# A miniprotein on the strand and helices of a condensation domain

The surface our binder covers is a largely hydrophobic stretch of β-strand flanked by helices. It belongs to a condensation domain-containing protein from Actinomycetes, and the binder is a 91-residue miniprotein. Every structure and binding outcome here is computed, and none is measured.

Target: MGLDFAVLTDAVQALVDHHDALRARLEDAPKPRLVVPEPGELRASALLRRVDATGLEGDELRALVGEQMASAVGRLDPYAGVMVQVVWFDRGSAVSGRLLIVVDHLVVDGVSWRVLLPDLAGAYAGLAGGRGAGLDPVPTSFRHWARELAAEAGGEERLA

Starting binder: DDFDENELKKEFYLLMDDGDLYHIIMDIYYDPDDDELYIYIRITDDDDDVYDFYYEMKNGDEIVDSDDADELFDELLNAAKAIAVLLGWGV

The two are predicted to dock like this:
């Protein structure tokens, strides 16, 4: 019932290496812009947290989820390229855990939301089965879109 | 992430393991003169249905005004309150 955290870490790595919008980093100088580092530079270990929720139910679990959600939102850092945070609430092997994914709004137009969870689930399943992540190519790269947005906008008053 | 001295506005997306995507606007406002806290949460689901939730803390009294209270709202409200505590806003 529970997830294998090492496999989940590898699946999150595959996800951010595949979706360049999730790697975007905000730079202010000389004007605000989004830059996208190479795949592999952003490490999934900086984006994924395991939270021990064993034995928690009801109001106790909801309080923990709220606290961790606030912490995850606080860990988003566009200037450090941390546009996503994944929190796994591990409730032990007998009870299904919870997965929470928080994404910064600055990359909202560069991400196909309807494919992120299927891609993560597919990467996890493939890695758990020894077949590799198996993600499909992204039709339009966020890096191209970010360059066009930055050039069109003229910069700083549109990116805070 | 808009911020001024008395208001913090967070906008983000939650992708839940039940397969649902939620767009979240969280607006936390503090009136230091009267020591009052106001939290507004807007949840937009995959079908573009919008749910608005309002919370107030005035003189120790809590008032919640919500269209459809559920587990997600409780968790988001807890998150907003945790942020307010970190900012030193009266809670």

At the outset, the binder's first strand lies against target V73, R98, L100, V102 and W113, while its helix covers target R62, G66, M69 and A70. Each round edits the baseline, meaning the best design so far.

## The first strand and the loop after it

Round 1 changes E to H at position 11, Y to R at 13 and D to S at 74. This binder is predicted to stick less well than the baseline. In the baseline, binder Y13 rests on target W113, while binder E11 and D74 only graze target H105 and R62. The variant has no reliable pose. Replacing a ring with a charge on a hydrophobic surface is a plausible cause, though untested alone.

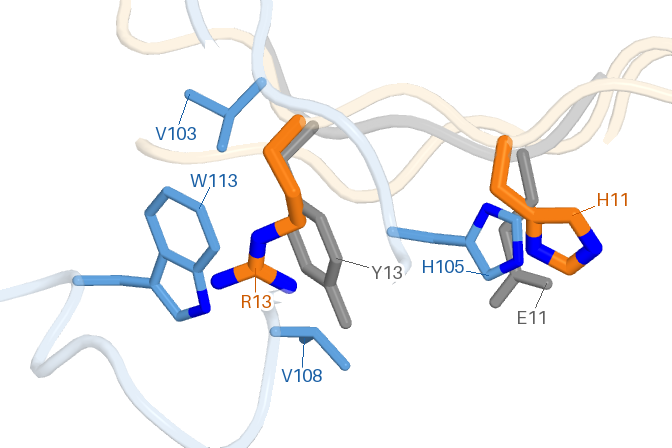
Y to R at 13 and E to H at 11, overlaid on the earlier pose near target H105 and W113, with old side chains gray, new ones orange and target residues blue. Throughout, dashed lines are the polar contacts of just the one model drawn; a bond that most other predictions lack is treated as absent in the text.

Round 2 brings E to D at position 11 and D to E at 17, and the predicted fit is tighter. The pose shifts. Binder D11 pairs its backbone with target V103, hydrogen-bonds to H105 and touches V108. In the loop, binder D17 only brushed target G97 and R98, whereas E17 forms salt bridges with R91 and R98, probably helped by its extra reach. Both edits enter the baseline.

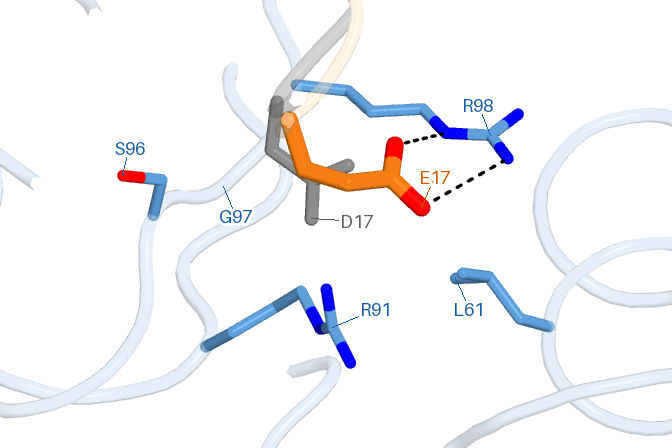
D to E at 17 near target R91, S96 and R98, with the old binder overlaid on the new pose.

In round 3, Y to L at position 13 with L to I at 15 is roughly neutral for predicted binding. Both positions keep their backbone hydrogen bonds, to target I101 and L99 respectively. Binder L13 covers target W113 and L117 as tyrosine did, suggesting that a ring is optional. Added contacts, including binder I15 against target F142, bring no clear benefit, and the baseline stays.

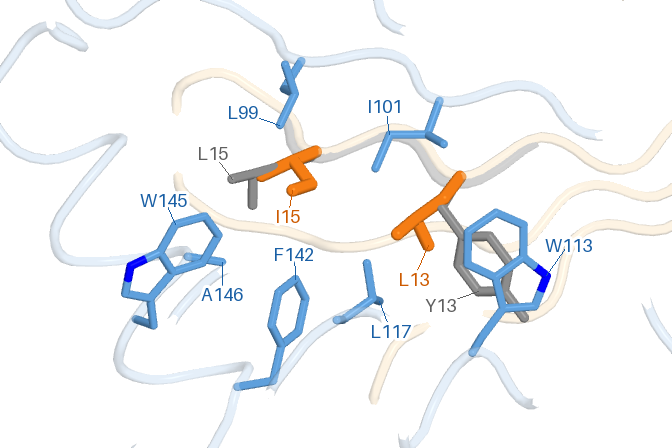
Y to L at 13 and L to I at 15 among target L99, I101, W113, L117 and F142.

Round 4 tries L to Q at position 14 and E to Q at 17. The computed effect is strongly unfavorable. The binder adopts a different pose, in which neither glutamine holds a steady contact. Binder L14 had covered target L100, and E17 had paired with the arginines, so lost hydrophobic contact, lost charge or both could be responsible.

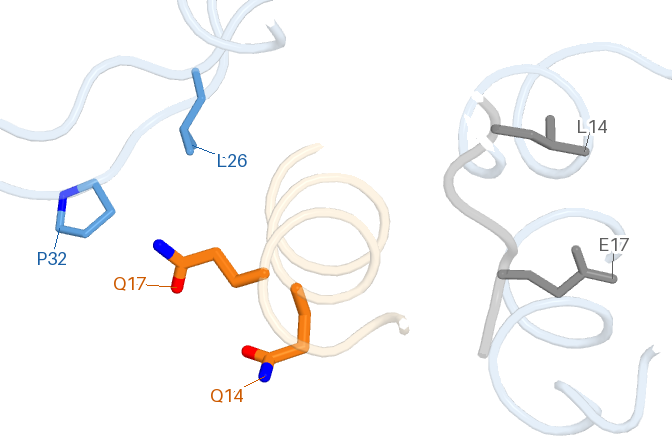
E to Q at 17 and L to Q at 14, with target L26 and P32 drawn and the old binder overlaid on the new pose.

## The helix and the strands beside it

Round 5's variant, E to P at position 71 and A to V at 79, is expected to gain affinity. Binder V79 keeps alanine's contacts with target G66 and M69 and adds A70, plausibly filling space over these small helix residues. Binder P71 gives up a salt bridge to target R62, and E75 loses its bridge to target R98. Meanwhile, binder F3 settles against target L26 and P32, and binder K9 pairs its backbone with target H105. Both edits carry forward, their separate contributions unknown.

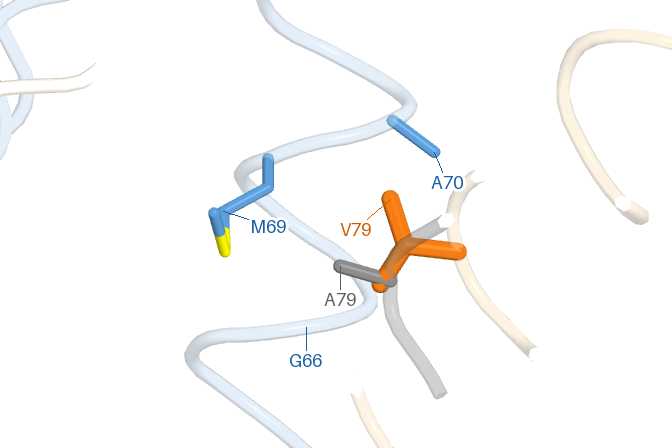
A to V at 79 beside target G66, M69 and A70.

If round 6 introduces K to I at position 9, L to A at 15 and L to W at 21, the predicted verdict is impairment. Positions 9 and 15 keep their backbone bonds, and binder W21 touches target W113 and L117 as leucine did. However, binder E17 loses its arginine bridges and L8 leaves target V73. The changed side-chain sizes may disturb how the strand sits.

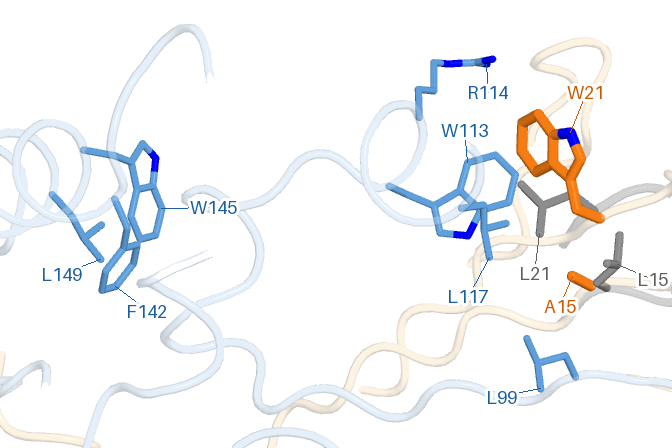
L to A at 15 and L to W at 21 near target L99, W113, R114 and L117.

Round 7's binder, bearing K to I at position 10 and L to E at 21, is modelled to stick far less well, and its placement is uncertain. Baseline K10 lies along target V73 and L76 and forms a salt bridge with D104. Baseline L21, on the second strand, covers target W113 and L117. The edits remove a charge pair and put a carboxylate at a hydrophobic patch, and this round cannot separate those effects.

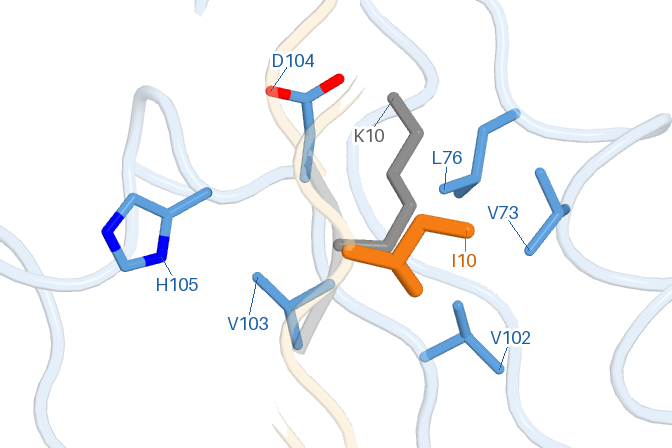
K to I at 10, overlaid on the earlier pose near target V73, L76 and D104.

Round 8 brings D to G at position 11 and E to Y at 75, and the prediction is much looser binding, with no dependable pose. Binder E75 only skimmed target R62 and A63, whereas D11 bonded to target V103 and H105. Glycine has no side chain to offer and may loosen the strand, although the bulky tyrosine could also interfere.

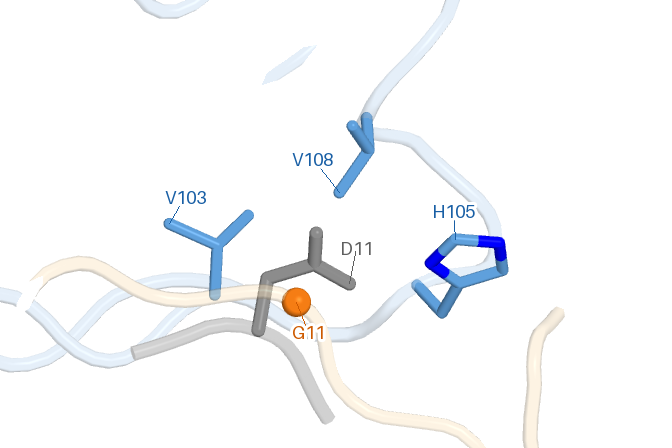
D to G at 11, overlaid on the earlier pose near target V103, H105 and V108.

In round 9, D to E at position 1 with Y to F at 13 is about neutral for predicted binding, so neither is kept. Position 1 has no lasting contact either way. Binder F13 retains tyrosine's contacts with target I101, V103 and W113 and also reaches L117. As in round 3, the hydroxyl appears dispensable.

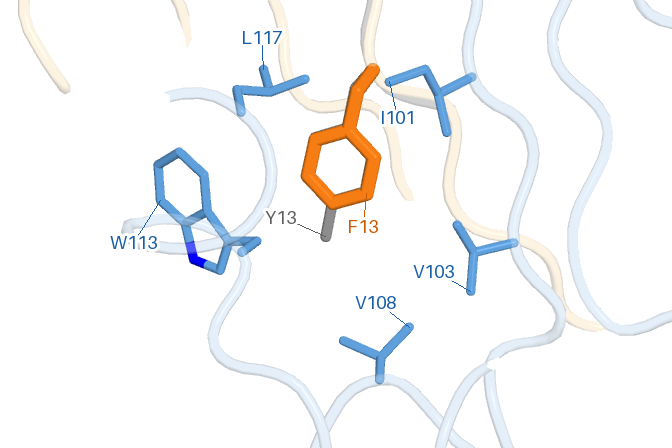
Y to F at 13 among target I101, V103, W113 and L117.

Round 10 combines M to E at position 16, E to T at 17 and I to W at 83. The computed effect is strongly unfavorable, leaving no trustworthy pose. Binder M16 had leaned on target R98, E17 had paired with R91 and R98, and I83 had covered A70 and V73. Moving the acid one position along evidently does not rescue this combination, and tryptophan may crowd the target helix.

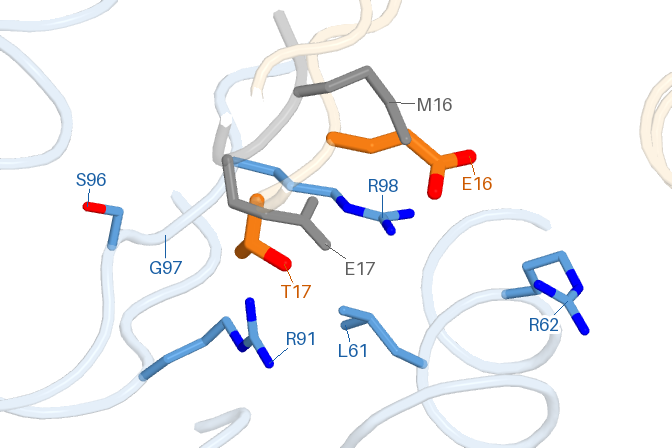
E to T at 17 and M to E at 16, overlaid on the earlier pose near target R91 and R98.

## The N-terminal loop and the hydrophobic patches

Round 11's variant has F to Y at position 3, K to I at 10 and D to S at 46, and is expected to gain affinity. Binder Y3 meets target L26, P32 and L106 as phenylalanine did, and position 46 has no steady contact before or after. Binder I10 keeps target V73 but gives up L76 and D104, while binder E75 gains a salt bridge to target R62. The contacts do not clearly explain the gain. All three edits join the baseline, and the tolerated isoleucine points suspicion for round 7 toward position 21.

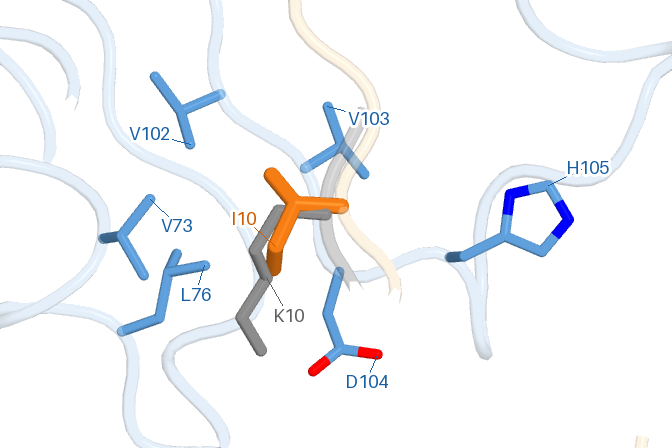
K to I at 10 near target V73, L76 and D104.

If round 12 introduces L to E at position 21 and E to M at 75, the predicted verdict is severe impairment. No reliable pose emerges. Methionine cannot keep binder E75's bridge to target R62, and glutamate again replaces the leucine covering target W113 and L117. The repetition suggests that this patch tolerates an acid poorly.

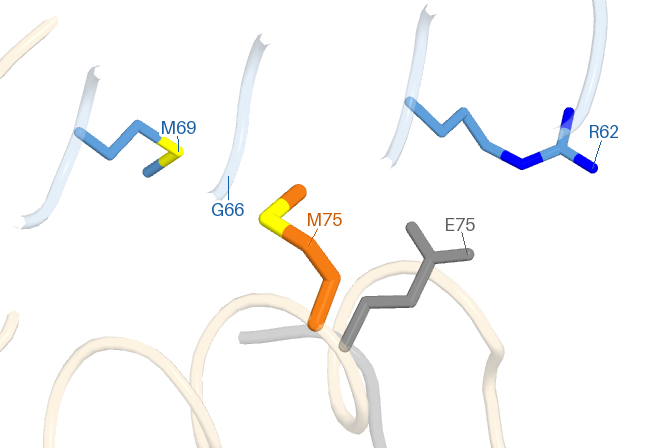
E to M at 75, overlaid on the earlier pose near target R62, G66 and M69.

Round 13's binder, bearing D to L at position 2 and E to M at 75, is modelled to stick about as well as the baseline, which stays. Binder L2 takes over target P32 from Y3. Binder M75 trades the salt bridge for nonpolar contact with target R62, G66 and M69. That bridge therefore looks replaceable, further implicating position 21 in round 12.

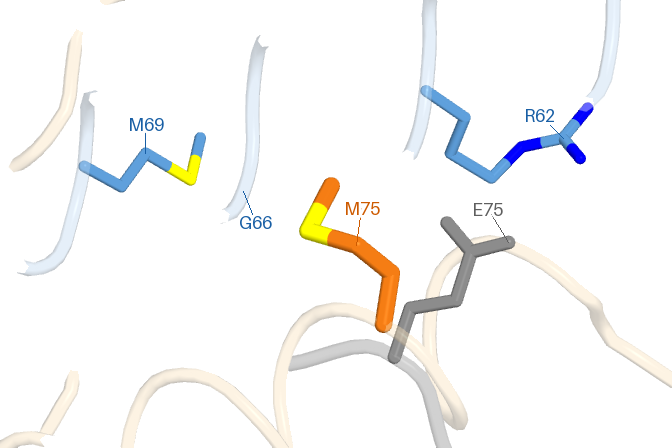
E to M at 75 beside target R62, G66 and M69.

## The first strand and the arginine site

Round 14 brings L to M at position 15 and E to L at 17, and the prediction is much looser binding, without a credible pose. Binder L15 bonded to target L99 through its backbone, which methionine could also do. Leucine cannot reproduce binder E17's salt bridges to target R91 and R98, making that edit the likelier cause.

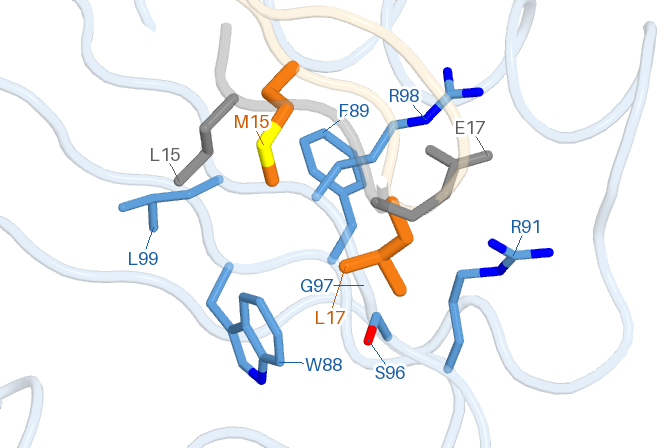
E to L at 17 and L to M at 15, overlaid on the earlier pose near target R91, R98 and L99.

In round 15, F to Y at position 12 with E to D at 17 is a large loss for predicted binding. Binder F12 had nestled among target M69, V73, L100 and V102. In the shifted pose, Y12 meets target L99 and L117 instead, and binder D17 only grazes target H105, having left the arginines. A hydroxyl may be unwelcome in that hydrophobic pocket, and aspartate may be too short.

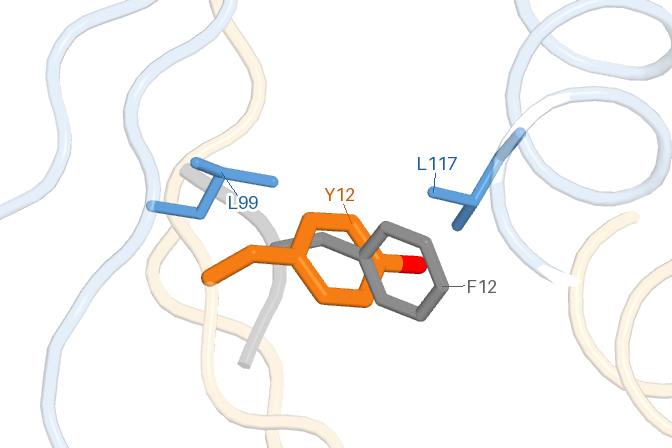
F to Y at 12 near target L99 and L117, with the old binder overlaid on the new pose.

## The whole interface

The best design is the round 11 baseline, which carries the edits of rounds 2, 5 and 11. It is predicted to bind far better than the start, with a confidently modelled interface.

Final binder: DDYDENELKIDFYLLMEDGDLYHIIMDIYYDPDDDELYIYIRITDSDDDVYDFYYEMKNGDEIVDSDDADPLFDELLNVAKAIAVLLGWGV

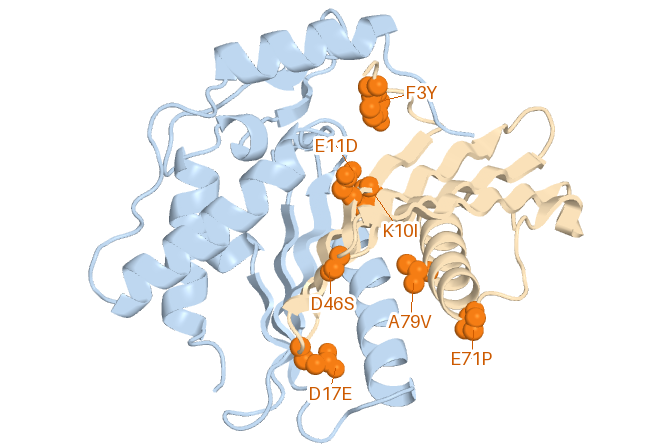
The final complex, with the target pale blue, the binder pale orange and side chains that differ from the start as orange spheres.

The predictions favor a binder strand whose positions 9, 11, 13 and 15 pair backbones with target H105, V103, I101 and L99. On one face, they favor binder F12 and L14 over target L100 and its hydrophobic neighbors. On the other, they favor tyrosine, phenylalanine or leucine at 13 and leucine at 21, covering target W113 and L117. The preferred polar anchors are aspartate at 11, beside target H105, and glutamate at 17, reaching target R91 and R98.

Around this core, the favored design sets binder V79 and I83 against the target helix and an aromatic ring at position 3 against target L26, P32 and L106. Salt bridges from positions 10 and 75 appear optional. Although the edits always come in groups, the predictions argue against charge at 13 or 21, polar groups at 12 or 14, glycine at 11, and shortening or neutralizing the glutamate at 17.